# Editing a minibinder against an ImmA/IrrE metallo-endopeptidase

The surface in question is a patch of strands, loops and helices, part hydrophobic and part polar, on an ImmA/IrrE family metallo-endopeptidase from Schleiferilactobacillus harbinensis. A 77-residue minibinder covers it with its second and third helices. All structures and effects on binding here are computed, with no experimental test.

Target sequence: MNSDLLDYLLGVAWDNGIGYKLTPMDDDHWLPVYLPTHNLIIINTNWYISQQIPLQLAHEIGHALNGDSEYEYQACFSASSKVENEATRRGLELIIPHVYENIEPCDANYQHFMEALAIPSHYTSMVVGIIDNFFIEREN

Starting binder: PSKEELEKQSRALLAEALDAVDNFEKISIADLEALKNRVMNKVFEVKDKIEDKLYVLLAYSEAQLGRVIFIAKKQAQ

The predicted pose of the binder on its target:
């Protein structure tokens, strides 16, 4: 478990008034959830691919920061949707600047980053784009 | 109320909520919404006052009620 990244993300949630519970559930496939009514994130710390937990948390923070309503959130649960894609993007925009803050572009390795967090490969172009933008903005 | 009393109330309401989720097609939308509101109010009441796993299950049951209410409303269209 990358405890530094997880601590950072919990700090982001705290600073934004987002509640959270990190609880080991009996089922190691019990999915994370954001509950808009309570502004509450639930993460199963017994998740079977523990490397995915930081992105799970960041994704749910993304829902909270995007202001997703209970109706919009419920309507979008069944498919890859714009709301879910934007939550992932927002989550990666929290993670990437933290992870890359002391890394030079010549030392950047997006494949290692994705492997360390077990990020599904279909997010490759999103990840690369966010990393590239981070380095552009840091230069300015 | 004591922690023990809040947990007893929460377990009872959780059981009711889960039964309603399993049988939602036999329950009116109005009754499902009323139950969801009762669960919501209990989640607010018991925050930081009961065992974490029970709290998480109760909060999750509220979300499951929301999901089956959405399904029921779509089926009624």
């Amino acid at each position: 478990m990358n405890s530094d990244l997880l601590d950072y993300l919990l700090g982001v949630a705290w600073d934004n008034g987002i509640g959270y519970k990190l609880t080991p559930m009996d089922d190691d496939h019990w999915l994370p959830v954001y509950l808009p009514t309570h502004n509450l994130i639930i993460i199963n710390t017994n998740w079977y691919i523990s490397q995915q937990i930081p992105l799970q948390l960041a994704h749910e923070i993304g829902h909270a920061l995007n202001g997703d309503s209970e109706y919009e959130y419920q309507a979008c649960f069944s498919a890859s949707s714009k709301v879910e894609n934007e939550a992932t993007r927002r989550g990666l925009e929290l993670i990437i600047p933290h992870v890359y803050e002391n890394i030079e572009p010549c030392d950047a390795n997006y494949q290692h980053f994705m492997e360390a967090l077990a990020i599904p490969s279909h997010y490759t172009s999103m990840v690369v784009g966010i990393i590239d933008n981070f380095f552009i903005e840091r230069e300015n | 109320p004591s922690k023990e009393e809040l947990e007893k109330q929460s377990r009872a309401l959780l059981a009711e909520a889960l039964d309603a989720v399993d049988n939602f097609e036999k329950i009116s939308i109005a009754d499902l919404e009323a139950l969801k509101n009762r669960v919501m109010n209990k989640v607010f009441e018991v925050k930081d006052k009961i065992e974490d796993k029970l709290y998480v299950l109760l909060a999750y049951s509220e979300a499951q009620l929301g999901r089956v209410i959405f399904i029921a409303k779509k089926q009624a269209q």

Each variant is built on the reference, meaning the best design so far, and compared with it. Edits are dropped unless the variant becomes the reference.

## V56W+Y60L

On binder helix 3, Val56 rests against the target's Lys21, Met25 and Ile42, and Tyr60 against its Trp30 and Val33. This variant seems, in the model, to bind far less strongly than the reference. No reliable pose emerges. Tryptophan may crowd the valine's space, while leucine gives up an aromatic ring.

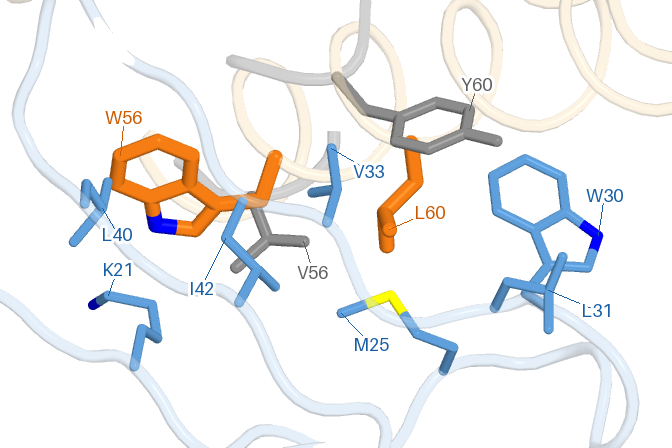
V56W+Y60L near target Met25, Trp30, Val33 and Ile42, with old side chains gray, new ones orange and target residues blue. Only one of the repeated predictions is pictured each time, with dashes for its possible hydrogen bonds; the text follows the consensus of the predictions, so the two can differ.

## D52F+Y60F

Binder Asp52, also on helix 3, forms a salt bridge with target Lys21, and Tyr60 meets target Trp30 and Val33. The model says these edits greatly weaken the interface. The binder's placement becomes uncertain. Losing the carboxylate, the tyrosine hydroxyl or both could be responsible.

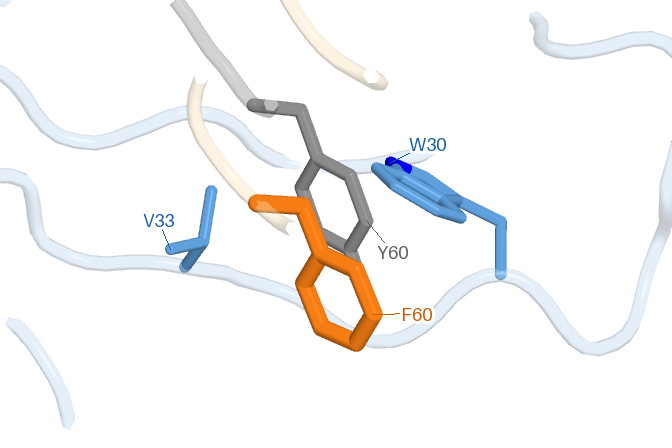
Y60F beside target Trp30 and Val33.

## M40K+R67K

Met40 on binder helix 2 leans on target Thr37, while Arg67 on helix 3 only grazes target Gln74. The predicted result for binding is a gain, and this variant becomes the reference. Lys40 still leans on Thr37, plausibly through its aliphatic stem, and Lys67 has no lasting contact. These contacts don't explain the gain, and neither edit can be credited alone.

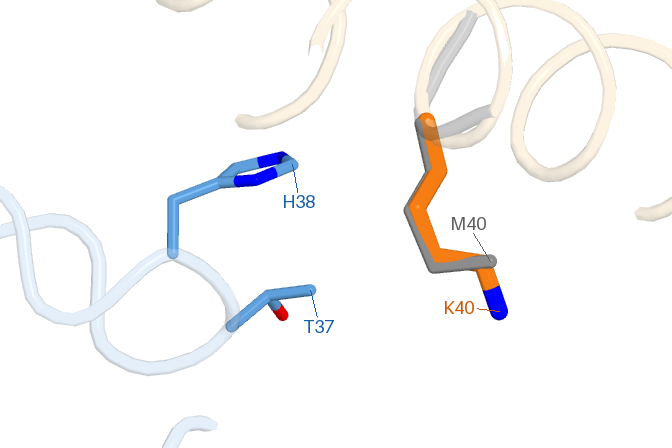
M40K beside target Thr37 and His38.

## F44W+E62D

Two binder residues meet target His38: Phe44 on helix 2 lies against it, and Glu62 on helix 3 hydrogen-bonds to it. Grafting these edits onto the reference loosens its predicted grip sharply. Both new residues hydrogen-bond to His38, and Trp44 keeps the packing. Asp62 touches target Leu35 but also sits near target Glu70, so charge repulsion is a possible cost.

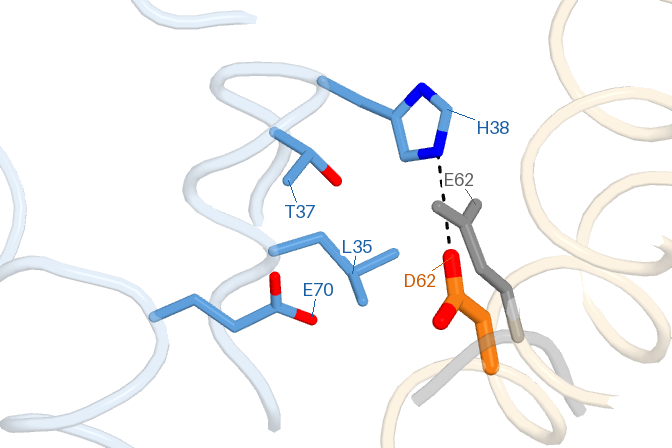
E62D among target Leu35, Thr37, His38 and Glu70.

## K40Y+V43H

On binder helix 2, Lys40 contacts target Thr37 and Val43 contacts target His38. The edits leave the modeled hold much looser, with no dependable pose. Two rigid rings may fit poorly where a flexible chain and a small hydrophobic group sat.

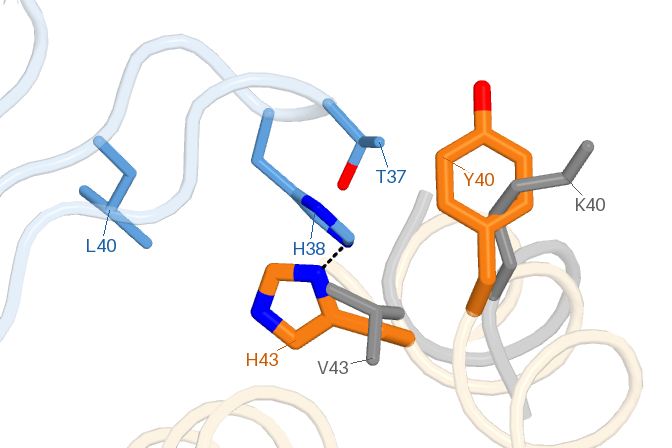
K40Y+V43H near target Thr37, His38 and Leu40.

## F44D+E62D

Binder Phe44 and Glu62, the packing and hydrogen-bonding partners of target His38, now both become aspartate. Relative to the reference, the predicted interaction is far weaker. Asp44 hardly reaches His38. Asp62 touches Leu35, loses the hydrogen bond and again lies near target Glu70. E62D is common to this loss and the one with F44W, which makes it a suspect, though it is never tested alone.

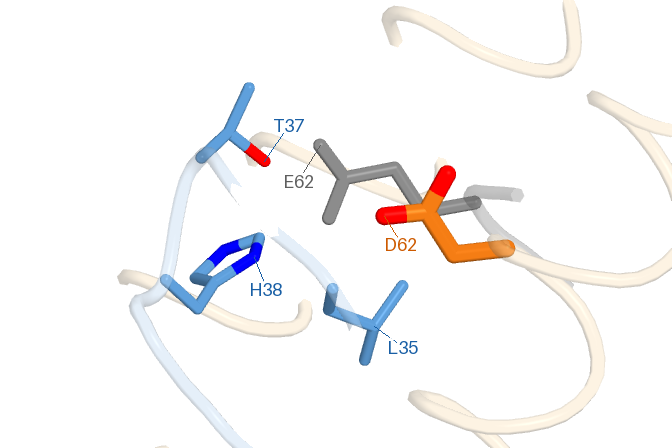
E62D beside target Leu35, Thr37 and His38.

## V43Q+A63L

Binder Val43 sits against target His38, and Ala63 on helix 3 just brushes target Leu35. This variant appears to bind much less strongly in the prediction, and its pose is unresolved. Leucine may need more room than the alanine site offers, and glutamine makes a nonpolar contact point polar.

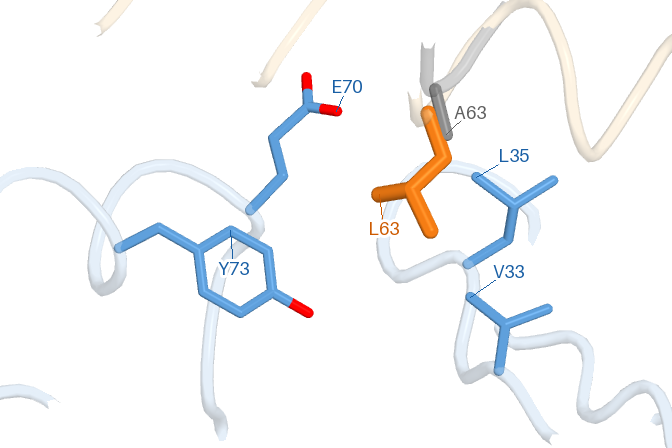
A63L among target Val33, Leu35, Glu70 and Tyr73.

## K67R+Q75R

Neither Lys67 nor Gln75, both on binder helix 3, keeps steady contact with the target. The first edit restores the starting arginine. The model says the pair strengthens the interface, so this variant becomes the reference, with Lys40 retained.

Arg67 makes a hydrogen bond involving backbone with target Gln74 and lies against target Phe77, while binder Ala63 settles onto target Leu35. Arg75 finds no stable partner. Arginine's reach and flat guanidinium may suit position 67, but it only grazed the target in the starting design, so context probably matters and Q75R may contribute.

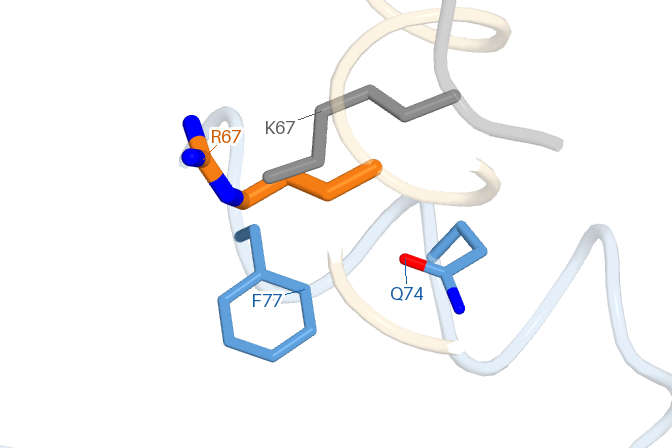
K67R beside target Gln74 and Phe77.

## D52Q+V56W

Binder Asp52 pairs with target Lys21, and Val56 now nestles among target Lys21, Thr23, Met25 and Ile42. Predicted binding shows a large loss against the reference, and no clear pose is found. Glutamine is polar but cannot form a salt bridge, and tryptophan may again be too large.

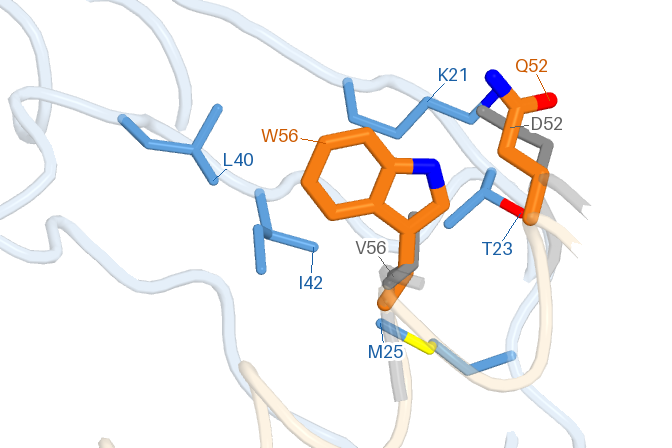
D52Q+V56W near target Lys21, Thr23, Met25 and Ile42.

## D52Y+Q64E

Binder Asp52 holds the salt bridge to target Lys21, whereas Gln64 on helix 3 only skims target Val33. Adding these edits greatly loosens the computed grip and leaves the docking uncertain. The missing charge at 52 is a likely cause, though a new acid beside a hydrophobic residue could also hurt.

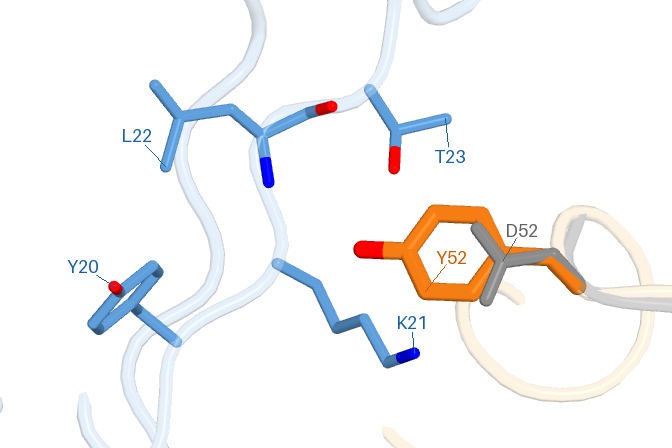
D52Y overlaid on the reference pose, near target Tyr20, Lys21, Leu22 and Thr23.

## E62F+F70P

Binder Glu62 now touches target Leu35 and hydrogen-bonds to Thr37 and His38. Further along helix 3, Phe70 lies across target Tyr71, Gln74, Ala75 and Ser78. The edits leave the predicted hold far looser, without a trustworthy pose. Phenylalanine cannot replace those hydrogen bonds, and proline both removes a broad contact and tends to break helices.

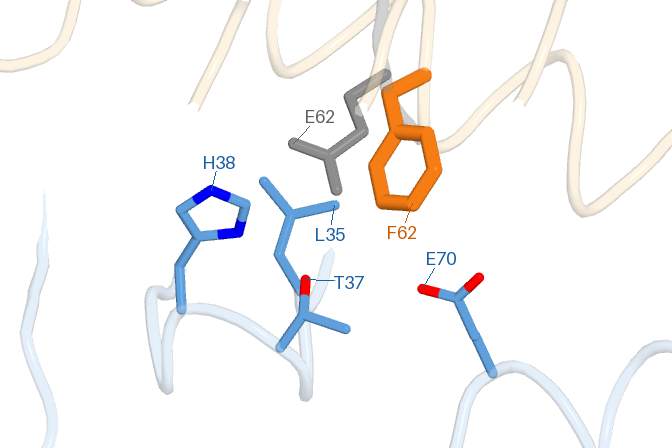
E62F among target Leu35, Thr37, His38 and Glu70.

## K36P+V56E

Lys36 on binder helix 2 forms a salt bridge with target Glu70, and Val56 fills the site by target Met25 and Ile42. Relative to the reference, the modeled interaction is much weaker, and no settled pose results. Proline removes the bridge and may distort the helix, while glutamate brings charge into a largely nonpolar spot.

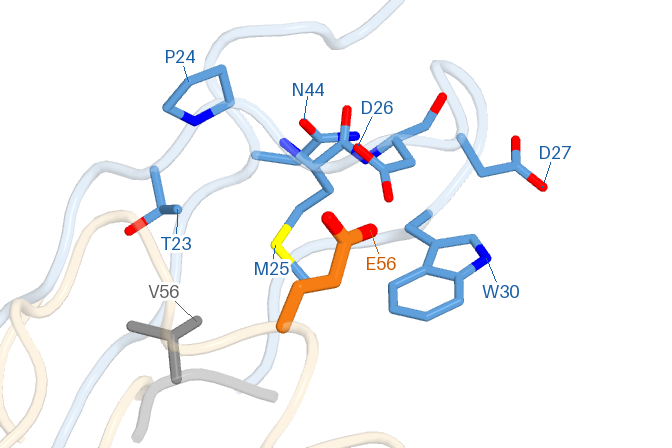
V56E overlaid on the reference pose, near target Thr23, Met25, Asp26 and Trp30.

## D52E+K53E

Binder Asp52 pairs with target Lys21. Its neighbor Lys53 forms a salt bridge with target Asp26 and a hydrogen bond to the backbone of target Pro24. This variant seems to bind less strongly in the model, though the drop is smaller than the other losses so far. Glu52 preserves the packing and salt bridge, but Glu53 loses steady contact. The charge reversal near Asp26 is therefore the likelier cause.

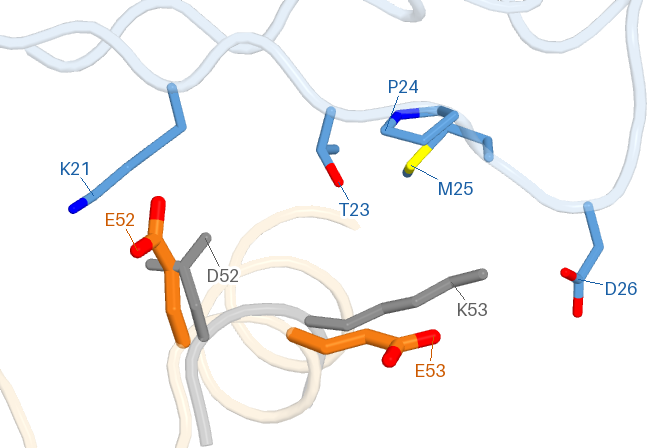
D52E+K53E near target Lys21, Pro24 and Asp26.

## V56Y+Y60F

Binder Val56 occupies the site by target Met25 and Ile42. In this reference, Tyr60 touches both of those plus Trp30 and Val33, and hydrogen-bonds to the backbone of target Leu31. The model says the edits severely weaken the interface, and it gives no firm pose. Another large ring at 56 probably crowds the site, and Phe60 lacks the hydroxyl that presumably makes that hydrogen bond.

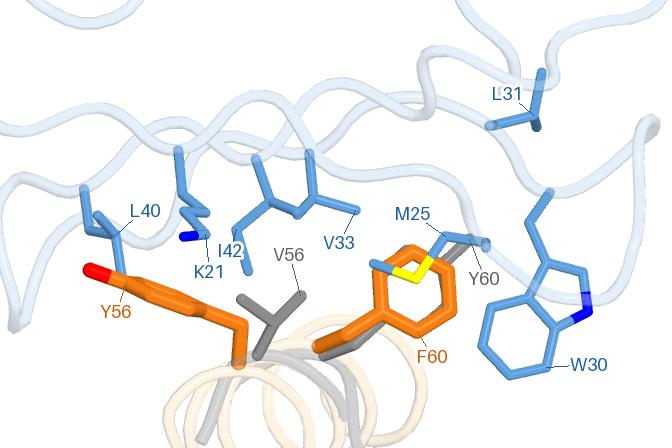
V56Y+Y60F near target Met25, Trp30, Leu31, Val33 and Ile42.

## D52F+A63Y

Binder Asp52 bridges to target Lys21, and Ala63 fits against target Val33 and Leu35. The computed result for binding is a large loss, with the pose undetermined. The salt bridge can no longer form, and tyrosine, like leucine earlier, may be too bulky at 63.

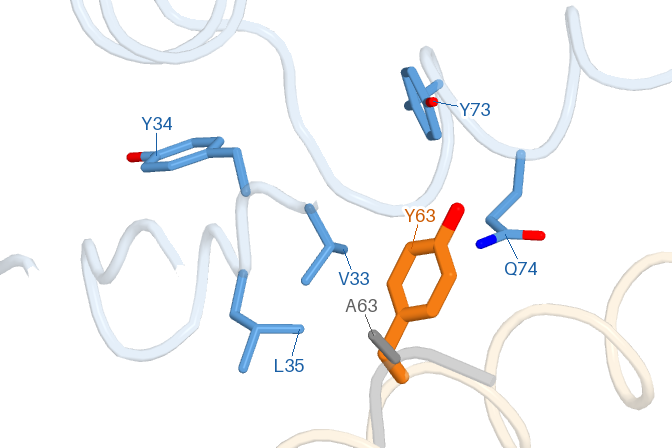
A63Y among target Val33, Tyr34, Leu35, Tyr73 and Gln74.

## K36R+K53L

Binder Lys36 pairs with target Glu70, and Lys53 engages target Asp26 and the Pro24 backbone. Grafting on these edits loosens the predicted grip greatly. Arg36 keeps its salt bridge, while Leu53 trades the polar contacts for packing on target Met25. Elsewhere, binder Glu62 comes off Leu35, and Ala63 off Val33 and Leu35. Lys53 may help position helix 3, although an effect of K36R cannot be excluded.

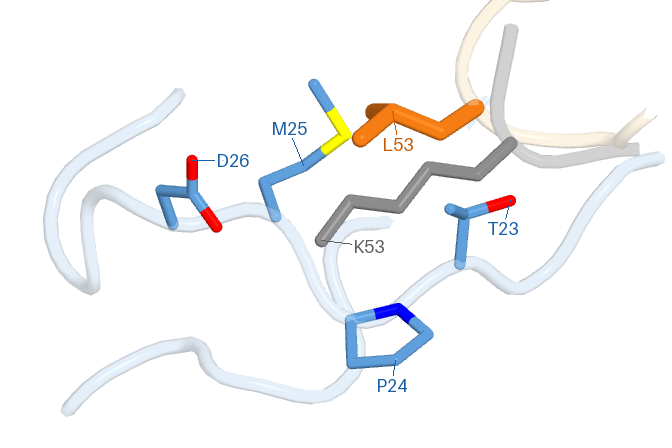
K53L near target Thr23, Pro24, Met25 and Asp26.

## What this target wants

The best design is the K67R+Q75R variant, which differs from the start only by M40K+Q75R. It is predicted to bind far better than the start, with a confidently modeled interface.

Final binder: PSKEELEKQSRALLAEALDAVDNFEKISIADLEALKNRVKNKVFEVKDKIEDKLYVLLAYSEAQLGRVIFIAKKRAQ

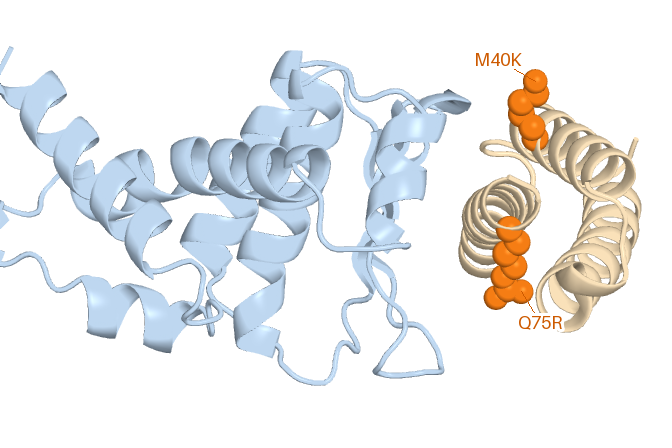
The final complex, with the target pale blue, the binder pale orange and side chains that differ from the start as orange spheres.

Every edit came in a pair, so preferences at single positions are inferences. The predictions favor a hydrophobic center on binder helix 3: compact Val56 by target Met25 and Ile42, Tyr60 reaching Trp30 and the Leu31 backbone, and small Ala63 against Val33 and Leu35. Phe70 and Arg67 extend the contact onto the target's Tyr71 to Ser78 stretch.

Around that center, they favor complementary charges: an acid at binder position 52 for target Lys21, lysine at 53 for Asp26, and a basic residue at 36 for Glu70. Target Thr37 and His38 are served by hydrogen bonds from Glu62 and packing from Lys40, Val43 and Phe44.

The changes to avoid, by these predictions, are added bulk at 56 or 63, charge at 56, replacing Tyr60 or Lys53, neutralizing 52, shortening or removing the acid at 62, and putting proline in the contacting helices.